User: What surface does this antibody Fv cover on its target, a HEAT repeat domain-containing protein from Aquificota?

Target: MDFDDKLILGLKNPITQTRMFVIELIGRRRVEKAVEHLCQLARDSEDTYELVTIFNALHAIGAQGALECMKELADRKNNHILKKHIEQLLG

Starting Fv: VH: EVQLVESGGGLVQPGGSLRLSCAASGFTSSNSSMHWVRQAPGKGLEWVASISSSGSSTYYADSVKGRFTISADTSKNTAYLQMNSLRAEDTAVYYCARQDYSINPRALYYWGQGTLVTVSS VL: DIQMTQSPSSLSASVGDRVTITCRASQSVYKVLAWYQQKPGKAPKLLIYSATTLQSGVPSRFSGSRSGTDFTLTISSLQPEDFATYYCQQLIDSPYTFGQGTKVEIK

In silico complex, binder last:
């Protein structure tokens, strides 16, 4: 199990501040294999700050699955802050 | 010097199979994706499939789902398109193209010269 | 699926003319749109990425703009070497669709 695999496990941490730090680190390291895990966390989350943090990480990774996920989630969630944020990142 | 070279095209009967290869050279970044784009004679460009740099994520056009499989061998810096159950409408020049997220994010900058696939009785 | 509707399908213009080509997305693609030039018998060549950013080595007479889901490729002063077919492509969501193309003929 490499360091990036351990980061992905950290996405399940129940302590929000720790989970936010893990999300940010995944983005900085551009961990492509974390994209689907980030997307699933975002699908399950209603926390606007967590969602914005996840979108920042997905944008930093930049892989096609990351952009598709961001668009899907922005379209589906009725969250005006998130919709404004994706426009700032992509548009 | 960055190059993409396609191979494996040819004449095949309907229902047959072909495997296309796209060999990449001169690339130093692993943060990219490989795409197959086809162009039927006298027609426009059609995106067919893509694969992430890690090989973990694959994407397909509806017209080829279940028949085509994209794959990659990172040790050979080569992507493949396995085409099964070929139909006449699959006749096209098949280009491989590369999206390099670190240089030209969200665009296909690098293109091969294409390989012709003809599906005909 | 996101449909990319390109207009016109073809046009004929004189050297020096200002040419505009429009691409409309059926839903938001943000700025994740590219423009390509393709000459007969050749692979496509990237002109513009992220809707408005000119690719290195592309002449400054080419430019891109966005208004919502409407995207425009402009050639400010058409040159003889600009005879080609032009395509837009969105890369926000699979399938990563192209417009149907615009053939530019020089009189």
């Amino acid at each position: 199990m490499d360091f990036d695999d351990k980061l992905i496990l950290g996405l399940k941490n129940p302590i929000t501040q720790t989970r936010m730090f893990v999300i940010e680190l995944i983005g900085r390291r551009r961990v492509e294999k974390a994209v689907e895990h980030l997307c699933q966390l975002a699908r399950d989350s209603e926390d606007t700050y967590e969602l914005v943090t996840i979108f920042n990480a997905l944008h930093a990774i930049g892989a096609q699955g990351a952009l598709e996920c961001m668009k899907e989630l922005a379209d589906r969630k009725n969250n005006h802050i998130l919709k404004k944020h994706i426009e700032q990142l992509l548009g | 010097e960055v190059q993409l070279v396609e191979s494996g095209g040819g004449l095949v009967q309907p229902g047959g199979s072909l495997r296309l290869s796209c060999a990449a050279s001169g690339f130093t970044s692993s943060n990219s994706s490989m795409h197959w784009v086809r162009q039927a004679p006298g027609k426009g460009l059609e995106w067919v499939a893509s694969i992430s740099s890690s090989g973990s994520s694959t994407y397909y056009a509806d017209s080829v789902k279940g028949r085509f499989t994209i794959s990659a061998d990172t040790s050979k810096n080569t992507a493949y398109l396995q085409m099964n159950s070929l139909r006449a409408e699959d006749t096209a020049v098949y280009y491989c193209a590369r999206q390099d997220y670190s240089i030209n994010p969200r665009a296909l900058y690098y293109w091969g010269q294409g390989t012709l696939v003809t599906v005909s009785s | 699926d996101i449909q990319m509707t390109q207009s016109p399908s073809s046009l004929s213009a004189s050297v020096g003319d200002r040419v505009t080509i429009t691409c409309r997305a059926s839903q938001s693609v943000y700025k994740v749109l590219a423009w390509y030039q393709q000459k007969p018998g050749k692979a496509p060549k990237l002109l513009i990425y992220s809707a408005t950013t000119l690719q290195s080595g592309v002449p400054s007479r080419f430019s891109g703009s966005r208004s919502g889901t409407d995207f425009t490729l402009t050639i400010s002063s058409l040159q003889p070497e600009d005879f080609a077919t032009y395509y837009c492509q969105q890369l926000i969501d699979s399938p990563y669709t192209f417009g149907q193309g615009t053939k530019v003929e020089i009189k």

Expert: It covers a largely helical surface, from Gly62 to Lys71 and from Ile86 to the terminal Gly91, and also reaches Glu32. Target residues have no prefix, while H: and L: mark the binder's heavy and light chains, each numbered sequentially. All structures and shifts in binding here are computed predictions, unconfirmed by measurement.

User: What does L:Ser94→Asn do?

Expert: Predicted binding stays about the same. This CDR-L3 serine only grazes Glu68. Asparagine hydrogen-bonds to it through the backbone, with no evident benefit, so the starting design remains the current lead.

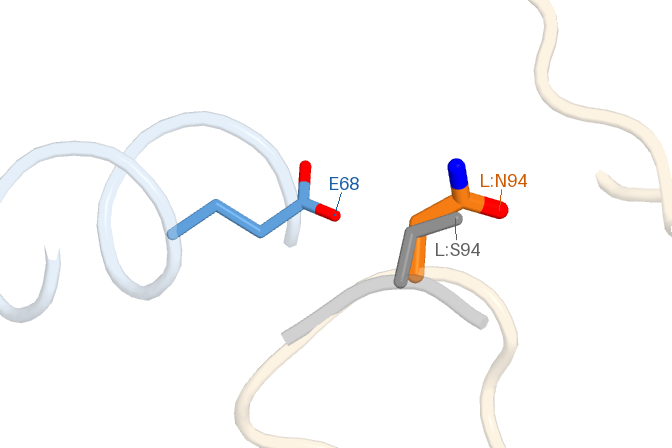
L:Ser94→Asn beside Glu68, with the old side chain gray, the new one orange and target residues blue. Here and below, any dashes link polar atoms that lie close in one sampled model; the discussion ignores those that don't recur across predictions.

User: And H:Gln99→Glu?

Expert: This variant is expected to be a far weaker binder. The CDR-H3 glutamine lies against Gln64 and hydrogen-bonds to it, whereas with glutamate the complex cannot be modelled reliably. Trading an amide donor for a negative charge probably spoils that pairing.

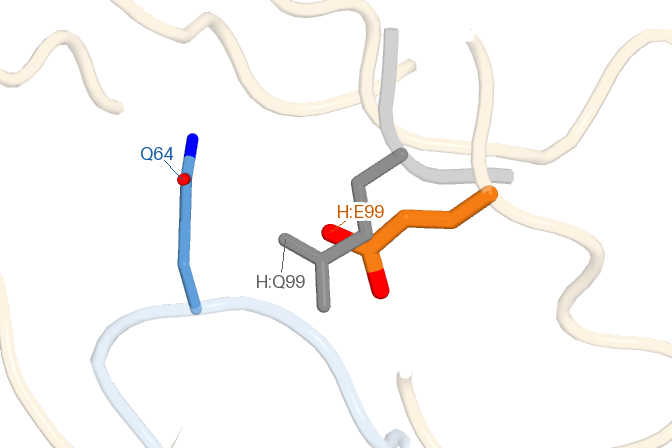
H:Gln99→Glu beside Gln64.

User: What about L:Ile92→His?

Expert: A much weaker binder is expected. In CDR-L3, isoleucine rests on Leu67 and Lys71 while its backbone bonds to that of Glu68. Histidine yields no trustworthy bound arrangement, perhaps because its polar ring fits poorly against leucine and the hydrocarbon stem of lysine.

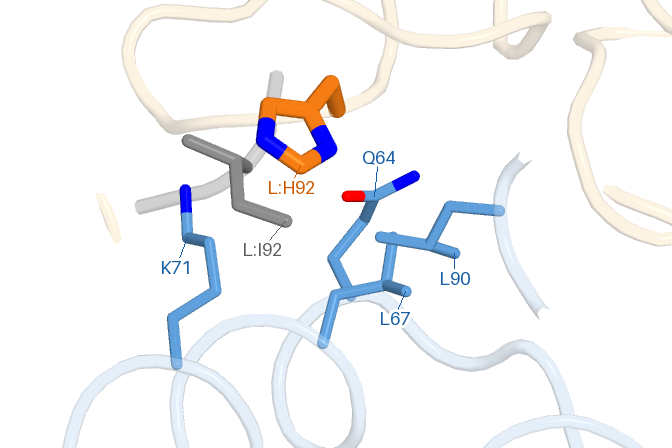
L:Ile92→His with Gln64, Leu67, Lys71 and Leu90.

User: How does L:Lys31→Ser fare?

Expert: It is expected to be a stronger binder and becomes the current lead. Both residues at this CDR-L1 position touch Gly91 and bond backbone to backbone with Leu90, but serine adds a hydrogen bond to the Gly91 backbone. A short hydroxyl side chain seems to suit the target's tail, even though L:Arg66 loses its bond to Gly91 and L:Gln27 its packing against Lys71.

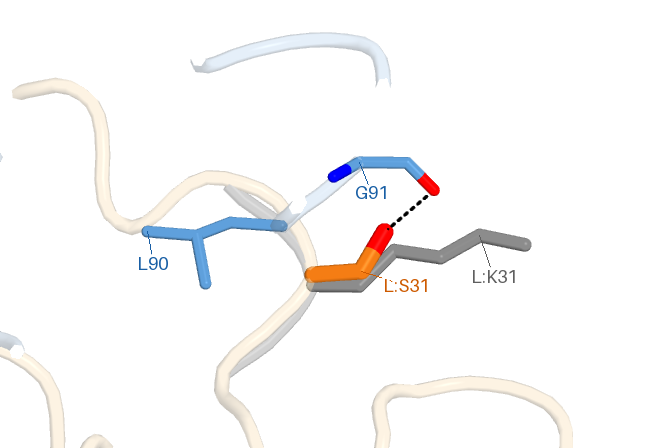
L:Lys31→Ser beside Leu90 and Gly91.

User: What happens with L:Asp93→His?

Expert: The prediction is a stronger binder, and the mutation joins the current lead. Aspartate holds a negative charge close to Glu68. Histidine keeps the packing there, and also touches and hydrogen-bonds to Glu72, while L:Gln27 settles back against Lys71. Relief of repulsion and the added contacts plausibly both help.

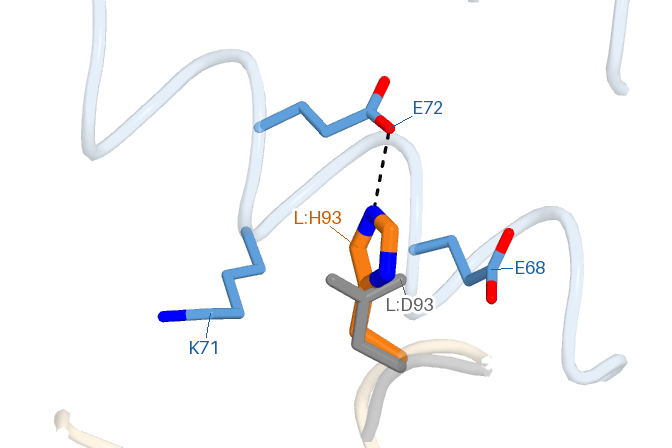
L:Asp93→His with Glu68, Lys71 and Glu72.

User: And H:Ser54→Gly together with L:Ser28→Tyr?

Expert: The pair is expected to bind about as well as the current lead, and is not kept. Neither residue at H:54 has a lasting target contact. In CDR-L1, tyrosine preserves serine's backbone bond to Lys71 and adds packing and a hydrogen bond with Glu87, but L:Tyr30 comes off Lys71, possibly offsetting the gain.

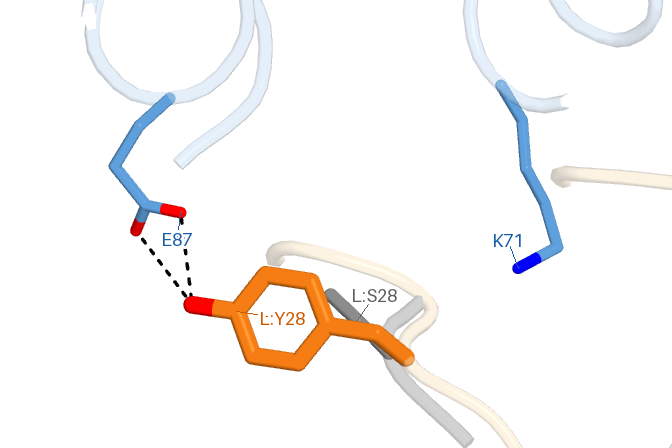
L:Ser28→Tyr with Lys71 and Glu87.

User: What does H:Pro105→Asn do?

Expert: Expected binding is essentially unchanged, so proline stays. It merely brushes Gly62 from CDR-H3, and asparagine finds no stable partner, suggesting little is at stake.

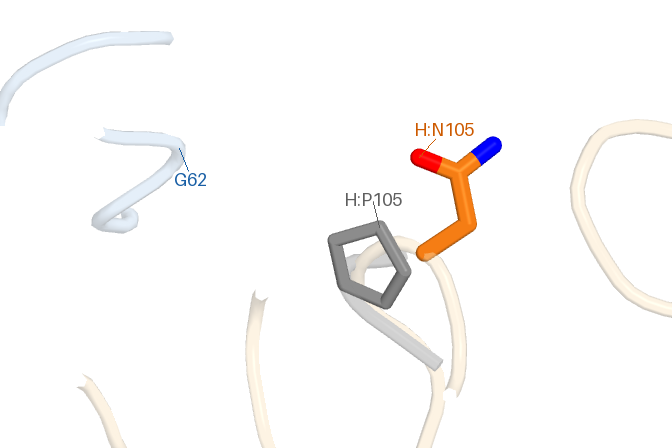
H:Pro105→Asn near Gly62.

User: How about H:Tyr59→Phe?

Expert: A comparable binder is predicted, and tyrosine is retained. Either ring in CDR-H2 lies against Glu68, so the hydroxyl appears dispensable in this setting.

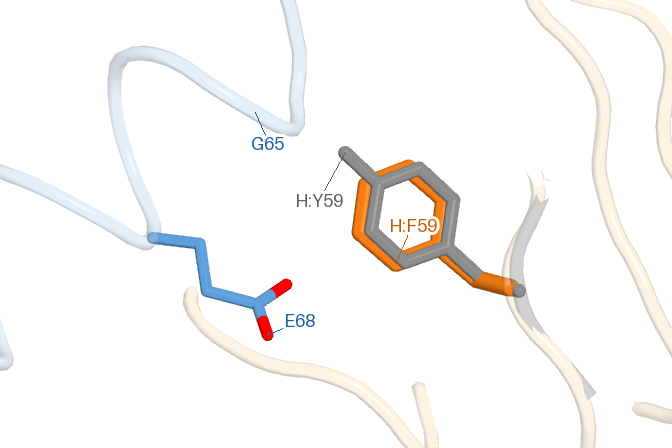
H:Tyr59→Phe with Gly65 and Glu68.

User: What comes of H:Arg106→Gly with L:Ser31→Lys?

Expert: This variant is expected to be a weaker binder. The CDR-H3 arginine hydrogen-bonds to His59 and the Leu89 backbone and leans on Leu90, all of which glycine gives up. Lysine forfeits serine's bond to Gly91, while L:Arg66 regains its own and L:Gln27 stops packing against Lys71. Since lysine is already the less favored residue at L:31, the cost of removing arginine is uncertain.

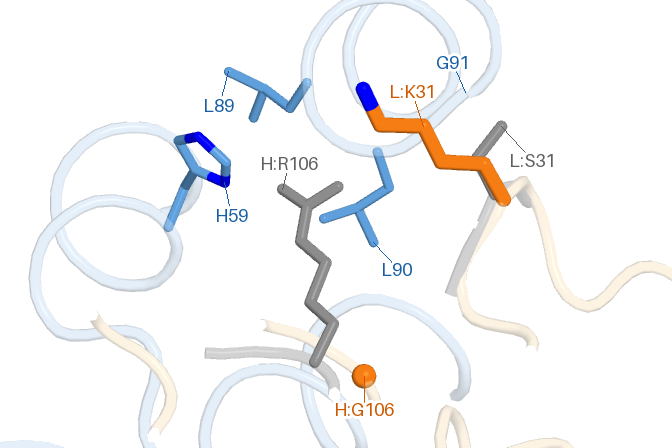
L:Ser31→Lys and H:Arg106→Gly with His59, Leu89, Leu90 and Gly91.

User: And H:Ser52→Gly?

Expert: It is expected to be neither stronger nor weaker, and is set aside. Although this CDR-H2 serine hydrogen-bonds to Glu32 in the starting design, it only skims that residue in the current lead, as does glycine.

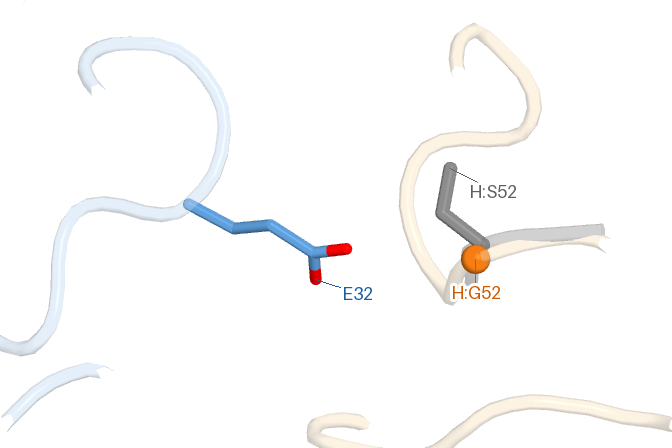
H:Ser52→Gly near Glu32.

User: What about L:Val32→Ala?

Expert: Alanine is expected to make a weaker binder. The CDR-L1 valine sits against Leu90, while alanine holds no steady contact, so lost hydrophobic packing is the likely cause. H:Arg106 also exchanges its bond to His59 for one to the Leu90 backbone, and H:Pro105 meets Leu67, apparently without compensating.

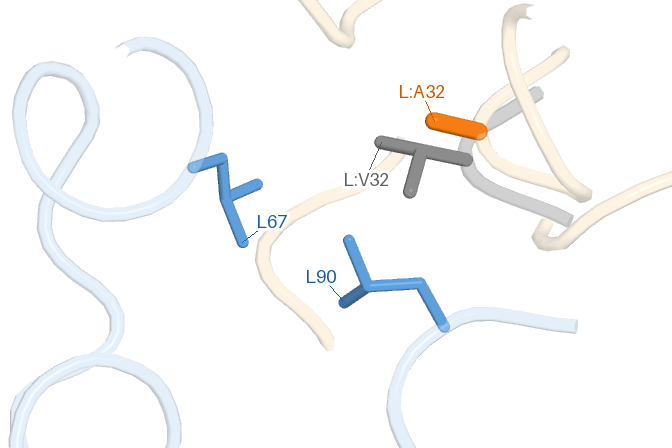
L:Val32→Ala with Leu67 and Leu90.

User: How does H:Ser52→Thr compare?

Expert: Predicted binding is level with the current lead, which stands. Threonine has the same glancing contact with Glu32 as serine. H:Tyr101 gains a hydrogen bond to the Gln64 backbone, to no apparent effect.

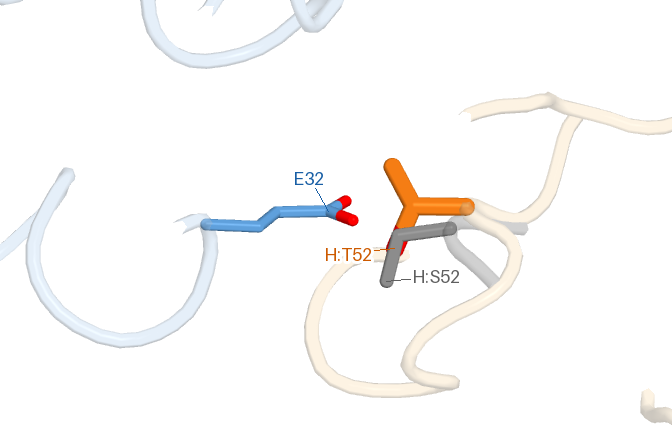
H:Ser52→Thr near Glu32.

User: And L:Ser31→Pro?

Expert: The variant is expected to be a far weaker binder. Proline touches Leu90 and Gly91 but loses serine's hydrogen bonds to them. It has neither a backbone NH nor a hydroxyl, which probably explains why it fares so poorly where even lysine keeps the backbone pairing. L:Gln27 and L:Tyr30 also lose their packing against Lys71.

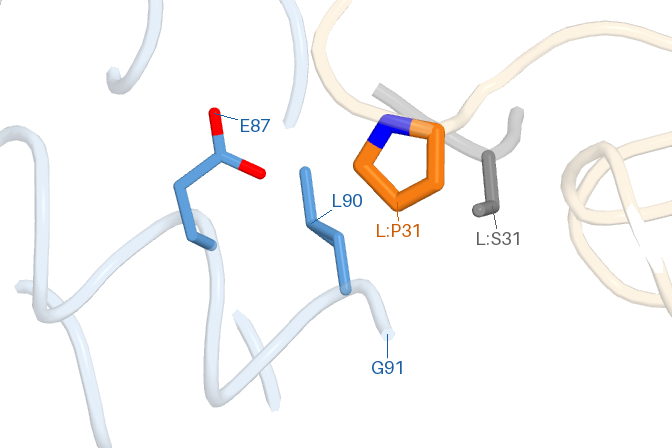
L:Ser31→Pro with Glu87, Leu90 and Gly91.

User: What happens with L:Ser28→Tyr and L:Tyr96→Leu together?

Expert: A stronger binder is expected, and both mutations enter the current lead. L:Tyr28 again keeps the backbone bond to Lys71 and adds packing and a hydrogen bond with Glu87, as L:Tyr30 leaves Lys71. In CDR-L3, leucine stays against Gln64 but drops the hydrogen bonds of L:Tyr96 to Gln64 and Glu68. The earlier neutral variant containing L:Tyr28 hints that leucine contributes, but neither mutation appears alone, and the contacts do not explain the difference.

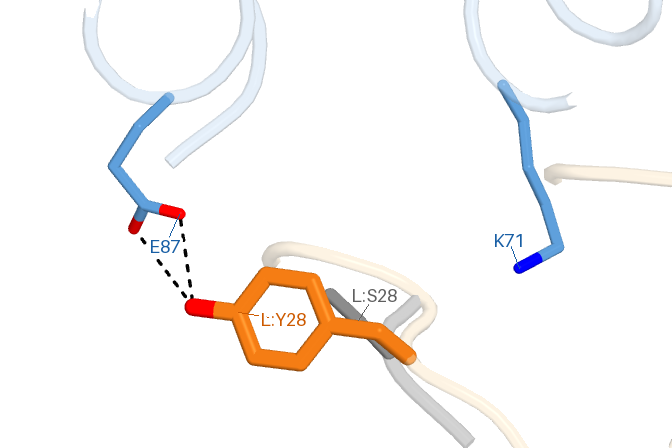
L:Ser28→Tyr beside Lys71 and Glu87.

User: What does H:Ser54→Ala do?

Expert: No real change in binding is predicted, so serine remains. Its faint contact with Glu32 disappears with alanine, consistent with a position on the fringe of the interface.

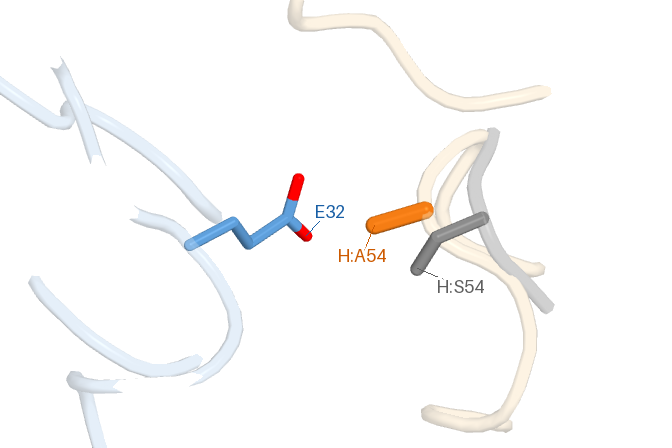
H:Ser54→Ala near Glu32.

User: How about L:Val32→Ile?

Expert: It is expected to be a similar binder, and valine stays. Both side chains rest against Leu90, and H:Arg106 gains contact with Leu67. Valine seems already large enough to reach its partner, leaving little for an extra carbon to add.

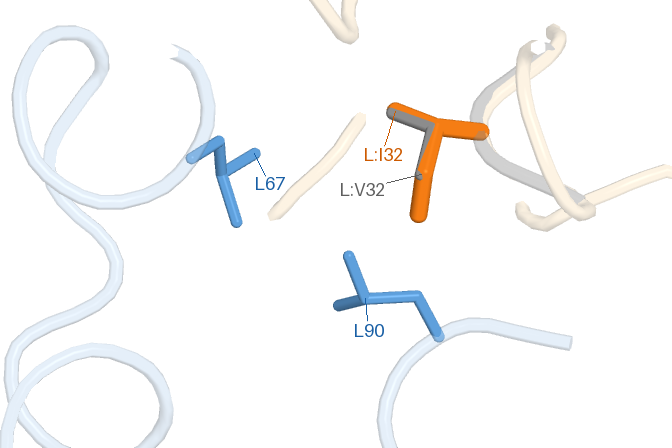
L:Val32→Ile with Leu67 and Leu90.

User: Which design comes out best overall?

Expert: The one carrying L:Ser28→Tyr, L:Lys31→Ser, L:Asp93→His and L:Tyr96→Leu, with the heavy chain unchanged. It is expected to be a far stronger binder than the starting Fv, and its interface is modelled with confidence.

Final Fv: VH: EVQLVESGGGLVQPGGSLRLSCAASGFTSSNSSMHWVRQAPGKGLEWVASISSSGSSTYYADSVKGRFTISADTSKNTAYLQMNSLRAEDTAVYYCARQDYSINPRALYYWGQGTLVTVSS VL: DIQMTQSPSSLSASVGDRVTITCRASQYVYSVLAWYQQKPGKAPKLLIYSATTLQSGVPSRFSGSRSGTDFTLTISSLQPEDFATYYCQQLIHSPLTFGQGTKVEIK

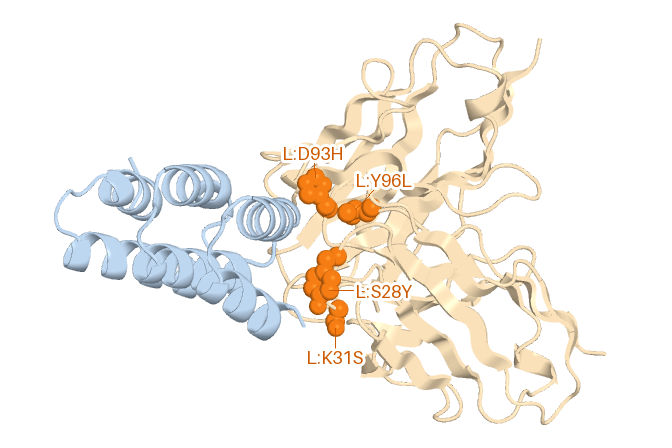
The whole final complex, with the target pale blue, the binder pale orange and side chains that differ from the start as orange spheres.

User: So what does this target want from a binder?

Expert: The predictions favor branched hydrophobic side chains against its leucines: isoleucine at L:92 on Leu67, and valine or isoleucine at L:32 on Leu90. Around these they favor serine at L:31, bonding to the target's tail, histidine at L:93 beside Glu68 and Glu72, and glutamine at H:99 near Gln64. Tyrosine at L:28 and leucine at L:96 are favored as a pair. H:Arg106 looks worth keeping for its contacts with His59 and Leu90, though its effect is not isolated.

They disfavor acids at H:99 and L:93, histidine at L:92, alanine at L:32, and lysine or especially proline at L:31. The substitutions tried at H:52, H:54, H:59, H:105 and L:94 make little predicted difference, even where they add a hydrogen bond.